The target is the DNA-binding protein TubR from Priestia.

Target sequence: MSDYFEEVMRKLTIEDVSILGWLFQNEANAVFKAIKKSSIADELEYSTANFRKTLNKLEAIHFIGTVTGGKEHKLYLTEYGQQAVQQAIHHGEENEEVEEI

Starting minibinder sequence: MPEMTEEEREEFAREQEEHFARLVRRTYEEFKDSGIGAEVKKALKAVKKRAFRNFRRLAERGASRSEMFLMLLYMLLPLNKIRWIAKELQ

All structures and binding effects described here are computed, and none has been measured.

What happens with Trp84Ser, which shrinks a side chain in the binder's third helix?

Result: Predicted affinity is about the same, and the starting design stays. Trp84 lies against the target's Gln25 and Asn26 and hydrogen-bonds to the Gln25 backbone. Serine only grazes Gln25, while binder Arg53 gains contact with target Glu99. The large ring appears dispensable.

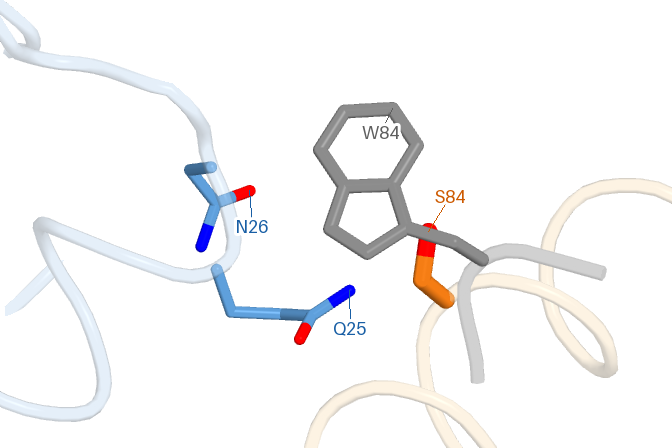
Trp84Ser near target Gln25 and Asn26, with the old side chain gray, the new one orange and target residues blue. Throughout, dashed lines are the polar contacts of just the one model drawn; the description keeps to bonds found in a majority of the models.

How does a positive charge fare at the same position, in Trp84Lys?

Result: This mutant is predicted to bind more tightly and becomes the best design so far. Like serine, lysine only brushes target Gln25, and binder Arg53 again meets target Glu99, so the contacts do not explain the difference. A positive charge may suit this acidic target.

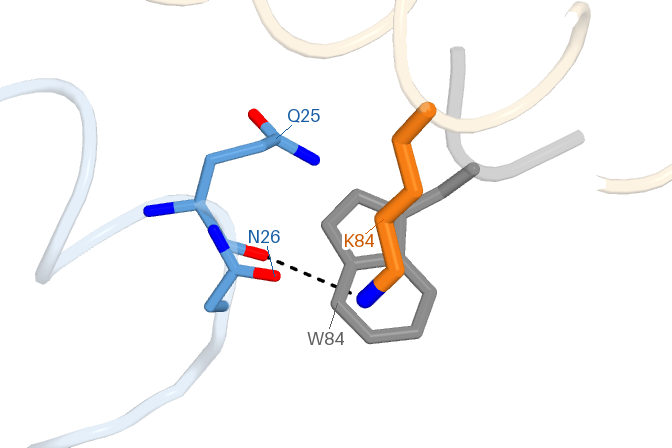
Trp84Lys beside target Gln25 and Asn26.

With Lys84 carried forward, what does Leu77Lys do in the middle of the third helix?

Result: Predicted affinity falls sharply. Leucine nestles against target Gly21, Phe24, Val85 and Ile89, whereas lysine only skims Gln25 and Ile89. Other contacts go too, including binder Tyr74 against target Ala88. This nonpolar patch probably needs a closely fitting hydrophobic side chain.

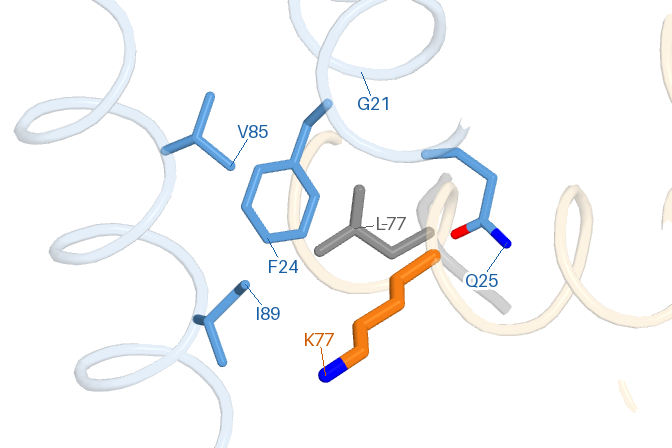
Leu77Lys among target Gly21, Phe24, Gln25, Val85 and Ile89.

One helical turn away, what is the effect of Tyr74Asn?

Result: The mutant is predicted to bind far worse. Tyrosine stretches over target Ala88, Ile89, Gly92, Glu93 and Glu96, hydrogen-bonding to the last. With asparagine, the binder cannot be placed reliably on the target, perhaps because a short amide cannot cover the same surface.

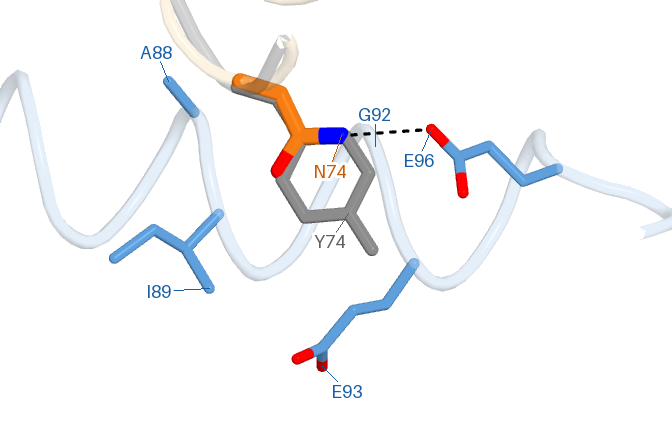
Tyr74Asn with target Ala88, Ile89, Gly92, Glu93 and Glu96.

What if Arg26Glu reverses a charge in the binder's first helix?

Result: Predicted affinity falls. Arginine rests against target Glu43 and Glu45 and hydrogen-bonds to the Glu43 backbone. Glutamate gives up these contacts and sits near Glu45, where the like charges probably repel. Binder Leu77 also loses touch with target Val85.

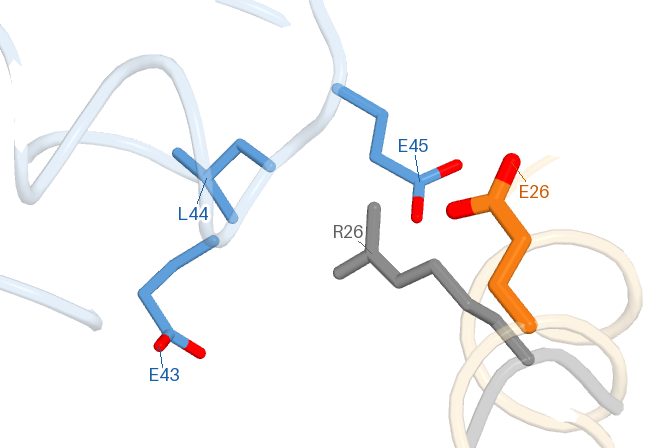
Arg26Glu near target Glu43, Leu44 and Glu45.

How does Phe69Leu, early in the third helix, affect binding?

Result: Predicted affinity rises sharply, and Leu69 joins Lys84 in the best design so far. Both side chains contact target Leu12, Ile14 and Val17, but leucine trades Thr13 for Met9. A smaller, branched side chain may fit this hydrophobic patch better than a rigid ring. The gain comes even though binder Arg53 and Leu76 lose contacts.

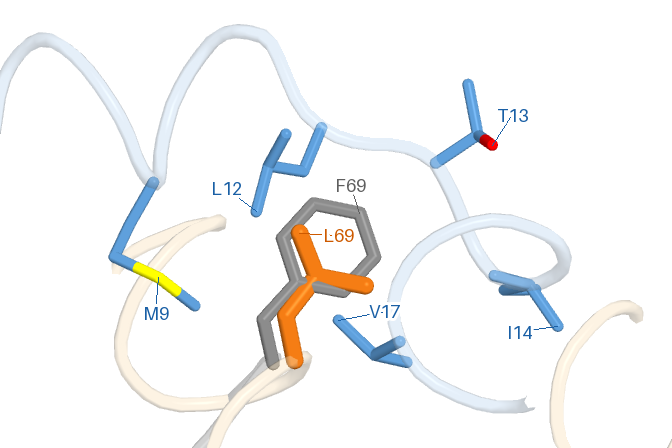
Phe69Leu among target Met9, Leu12, Thr13, Ile14 and Val17.

What does Glu3Tyr do in the loop at the binder's N-terminus?

Result: Predicted binding hardly changes, so the replacement is not kept. Glutamate sits near the like charge of target Glu6, and tyrosine finds no lasting partner. Elsewhere, binder Arg22 gains a salt bridge to target Glu45, while binder Ser66 loses hydrogen bonds to the target backbone. These shifts may offset each other.

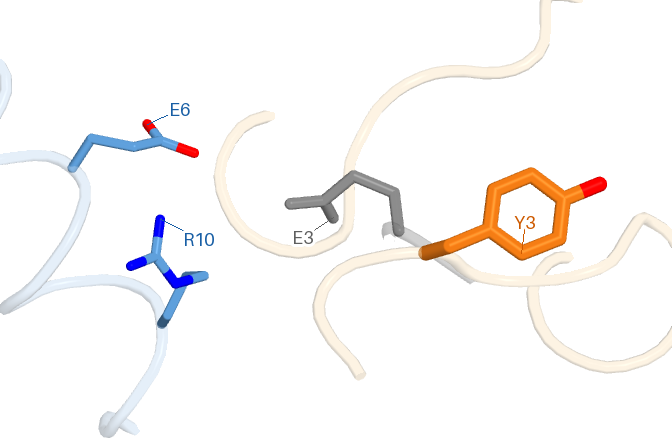
Glu3Tyr with target Glu6 and Arg10.

Does exchanging one positive residue for another matter, as in Arg53Lys in the second helix?

Result: The mutant performs about the same in silico, and Arg53 stays. In the best design so far, this arginine has no stable contact with the target, and lysine scarcely reaches target Glu99. There seems to be little at stake.

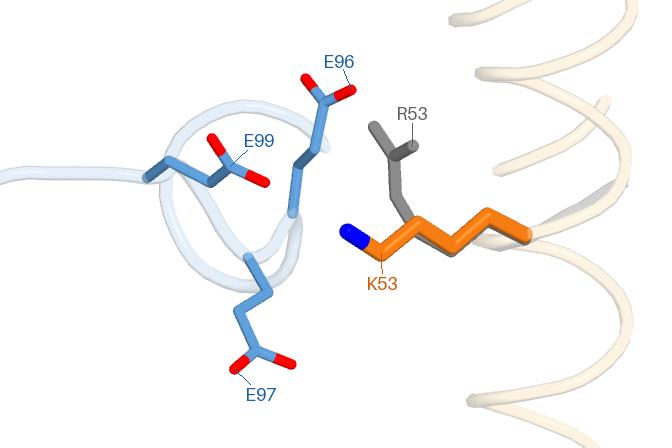
Arg53Lys near target Glu96, Glu97 and Glu99.

Back in the third helix, what follows from Leu73Lys?

Result: The mutant is predicted to bind much more weakly. Leucine sits among target Val17, Leu20, Val85 and Ala88, all nonpolar, and the lysine mutant yields no dependable model of the complex. The likely cost is stripping water from a charged group without giving it a partner.

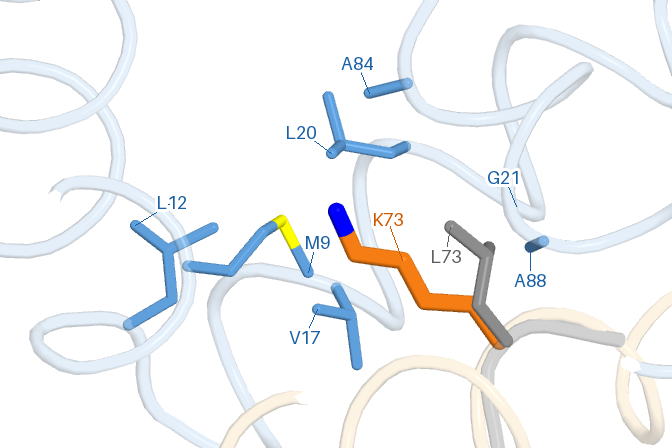
Leu73Lys overlaid on the earlier design's pose, with target residues including Val17, Leu20 and Ala88.

What does the charge reversal Arg50Asp do in the second helix?

Result: Predicted affinity holds steady, and the replacement is set aside. Arginine forms a salt bridge with target Glu96, while aspartate makes no persistent contact. Binder Asn54 also loses its hydrogen bond to that glutamate. Such polar pairs may add little because water competes for both partners.

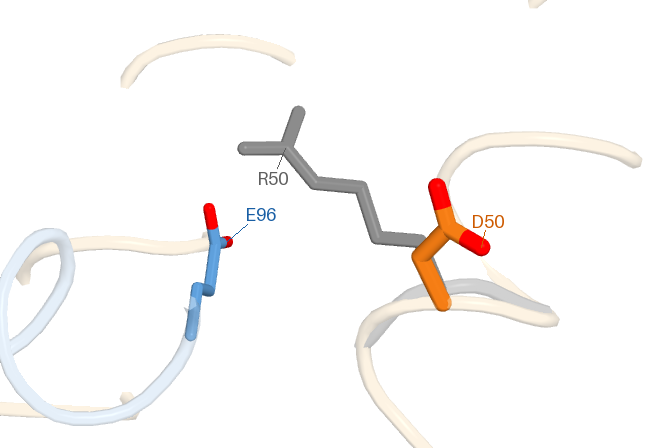
Arg50Asp beside target Glu96.

Farther along that helix, how does the nonpolar replacement Arg57Leu fare?

Result: It is predicted to bind about as well and is not adopted. Arginine makes only glancing contact with target Glu96, as leucine does with target Asn95 and Glu97. Binder Arg26 and Arg53 gain salt bridges while Glu67 and Tyr74 lose some packing, with no clear net effect.

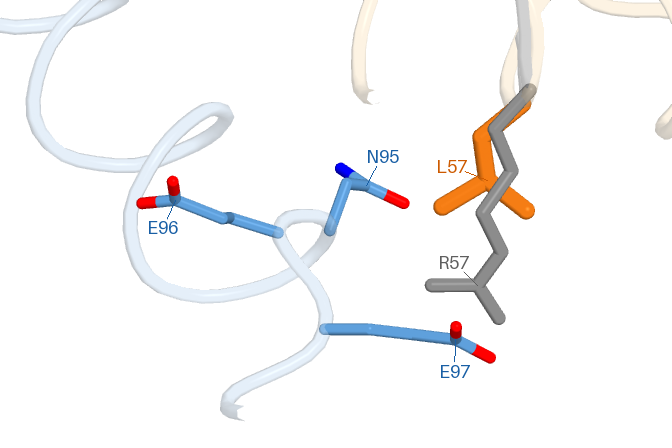
Arg57Leu near target Asn95, Glu96 and Glu97.

What happens when Gln16Phe puts an aromatic ring on the first helix?

Result: The mutant underperforms in silico. Either side chain lies against target Ile14, but with phenylalanine, binder Phe12 loses that contact and Glu15 picks it up. Binder Arg65 also loses a hydrogen bond to the backbone of target Arg10. The ring may displace useful neighbors, outweighing new contacts with target Asn95 and Glu97.

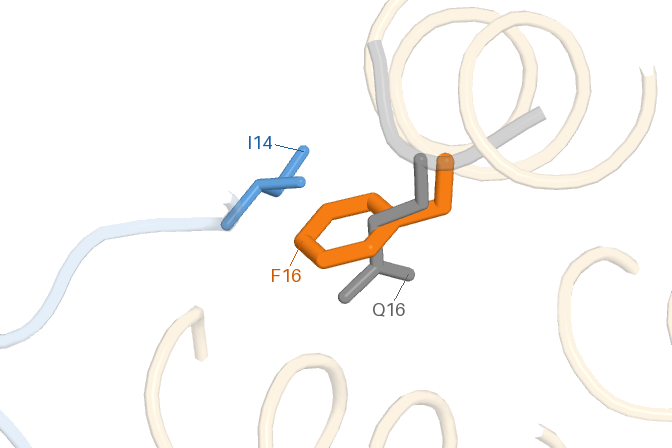
Gln16Phe beside target Ile14.

What about Lys81Leu, which removes a charge from the third helix?

Result: Predicted affinity is essentially unchanged, and Lys81 remains. Leucine settles against target Gln25, which lysine only brushes. A nonpolar side chain probably gains little from covering a polar one.

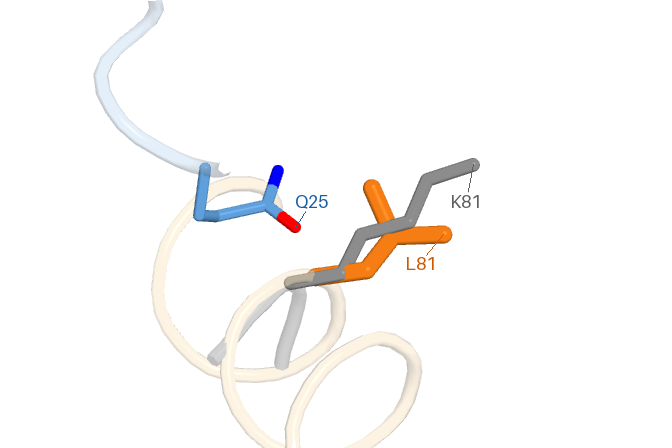
Lys81Leu beside target Gln25.

Returning to binder position 77, how does the larger hydrophobic side chain of Leu77Trp perform?

Result: This mutant is predicted to bind far worse. Leucine contacts target Phe24, Val85 and Ile89, and tryptophan keeps only Ile89. Binder Tyr74, Asn80 and Lys87 lose contacts too, suggesting that the bulk disturbs the seating of the helix. Together with Leu77Lys, this implies that shape matters here as well as hydrophobicity.

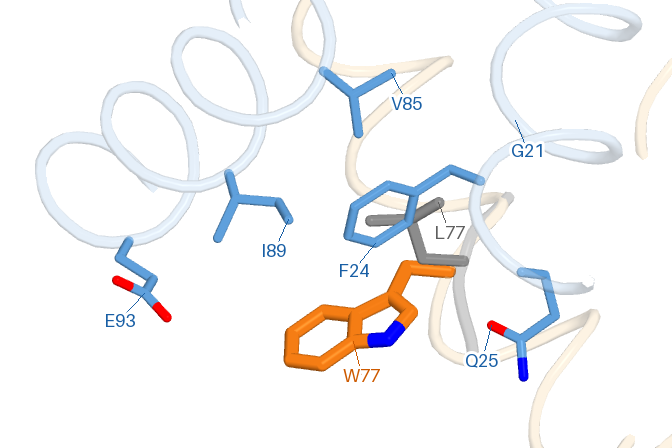
Leu77Trp with target residues including Phe24, Val85 and Ile89.

What does Asn54His change in the second helix?

Result: The mutant is roughly level with the best design so far in silico and is not carried forward. Histidine preserves asparagine's packing and hydrogen bond with target Glu96 and adds a hydrogen bond to Glu99, which also pairs with binder Arg57. These glutamates lie in the target's terminal loop, whose likely mobility may limit the value of extra bonds.

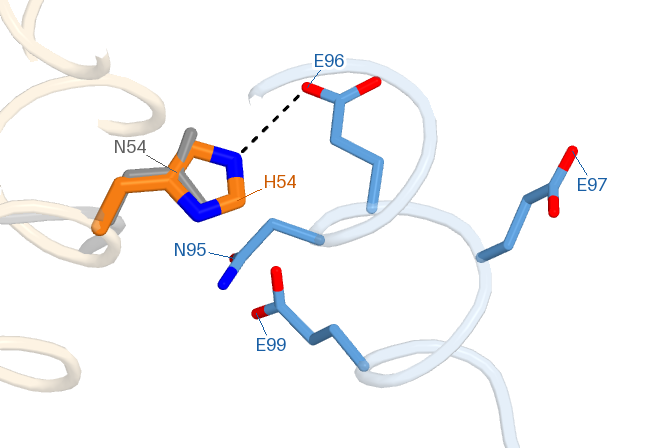
Asn54His near target Asn95, Glu96, Glu97 and Glu99.

How does binder position 74 respond to an acidic side chain, in Tyr74Glu?

Result: Predicted affinity falls steeply. Glutamate still touches target Ala88 and Gly92, but loses Ile89 and Glu93 and puts a like charge near Glu96, where tyrosine makes a hydrogen bond. Repulsion probably contributes, although the similar outcome with neutral asparagine points to the missing ring as the shared cause.

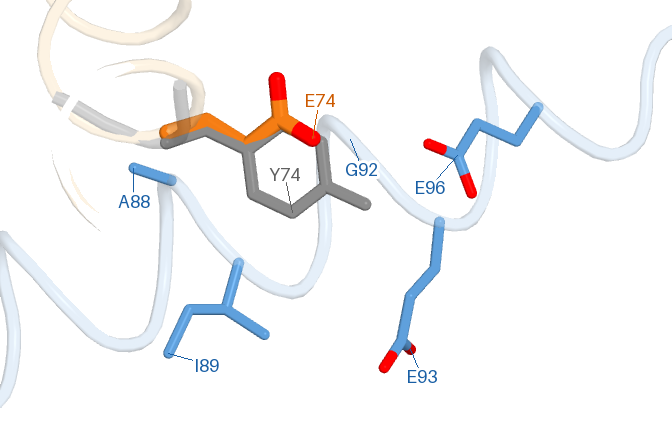
Tyr74Glu with target Ala88, Ile89, Gly92, Glu93 and Glu96.

Near the end of the third helix, what does Lys87Met do?

Result: There is no clear change in predicted binding, and Lys87 stays. Lysine forms a salt bridge with target Glu43, whereas methionine has no consistent partner. This charge pair appears to contribute little.

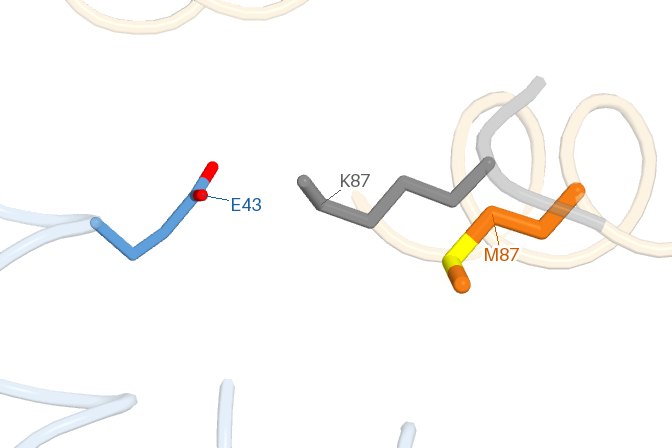
Lys87Met beside target Glu43.

How does Arg26Glu in the first helix fare now that the binder carries Leu69?

Result: This time predicted affinity is about the same, and Arg26 is retained. Arginine hydrogen-bonds to the backbone of target Asp42 and Glu43 and forms a salt bridge with Glu45. Glutamate loses these bonds and lies against Glu45 despite their like charges. The contacts do not explain the milder outcome, but a replacement's effect can depend on the rest of the design.

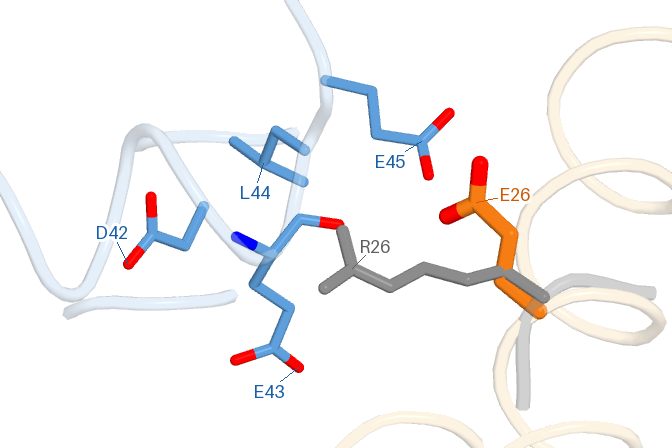
Arg26Glu near target Asp42, Glu43, Leu44 and Glu45.

What happens when Asn80Tyr puts an aromatic ring on the third helix?

Result: The mutant outperforms the best design so far in silico and takes its place. Asparagine touches target Trp22 and Gln25 and hydrogen-bonds to the Gly21 backbone. Tyrosine lies against all of these, reaches Leu44 and hydrogen-bonds to the Ser18 backbone instead. Covering more surface while still making a hydrogen bond may explain the gain, despite lost contacts at binder Ser66 and Leu70.

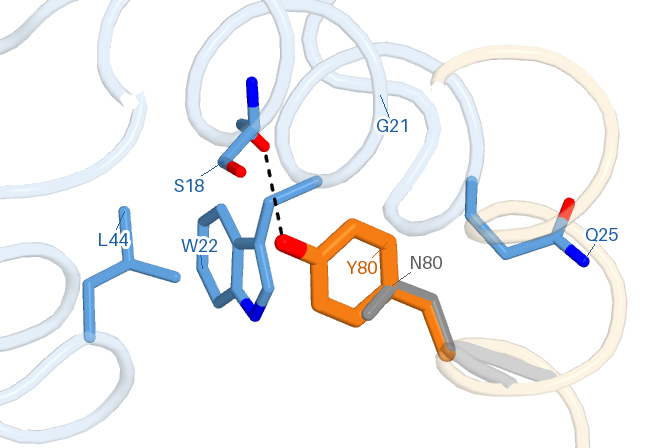
Asn80Tyr among target Ser18, Gly21, Trp22, Gln25 and Leu44.

The highest-ranked design in the series is Phe69Leu/Asn80Tyr/Trp84Lys. It is predicted to bind far more tightly than the start, and its interface is modelled with confidence.

Final sequence: MPEMTEEEREEFAREQEEHFARLVRRTYEEFKDSGIGAEVKKALKAVKKRAFRNFRRLAERGASRSEMLLMLLYMLLPLYKIRKIAKELQ

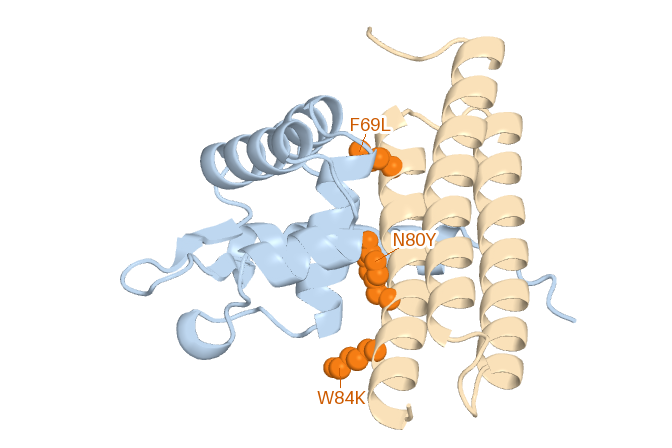
The whole final complex, with the target pale blue, the binder pale orange and the side chains of Phe69Leu/Asn80Tyr/Trp84Lys as orange spheres.

Against TubR, the predictions favor a helix bearing a closely fitted hydrophobic stripe, here binder positions 69, 73, 74, 77 and 80. Leucine is preferred to phenylalanine at 69, against target Met9, Leu12, Ile14 and Val17. Leucine also suits 73, by target Val17, Val85 and Ala88, and 77, by target Phe24, Val85 and Ile89. Tyrosine is favored at 74 and 80, where each lies over a target glycine and also makes a hydrogen bond.

Around this stripe, the predictions favor lysine at binder position 84, which pairs with target Glu27 in the final model. Arginine is the safer choice at 26, though its advantage depends on the background. The replacements at binder positions 3, 50, 53, 54, 57, 81 and 87 make little predicted difference, even when salt bridges come or go. The predictions weigh against phenylalanine at 16, and most heavily against lysine at 73 or 77, tryptophan at 77, and asparagine or glutamate at 74.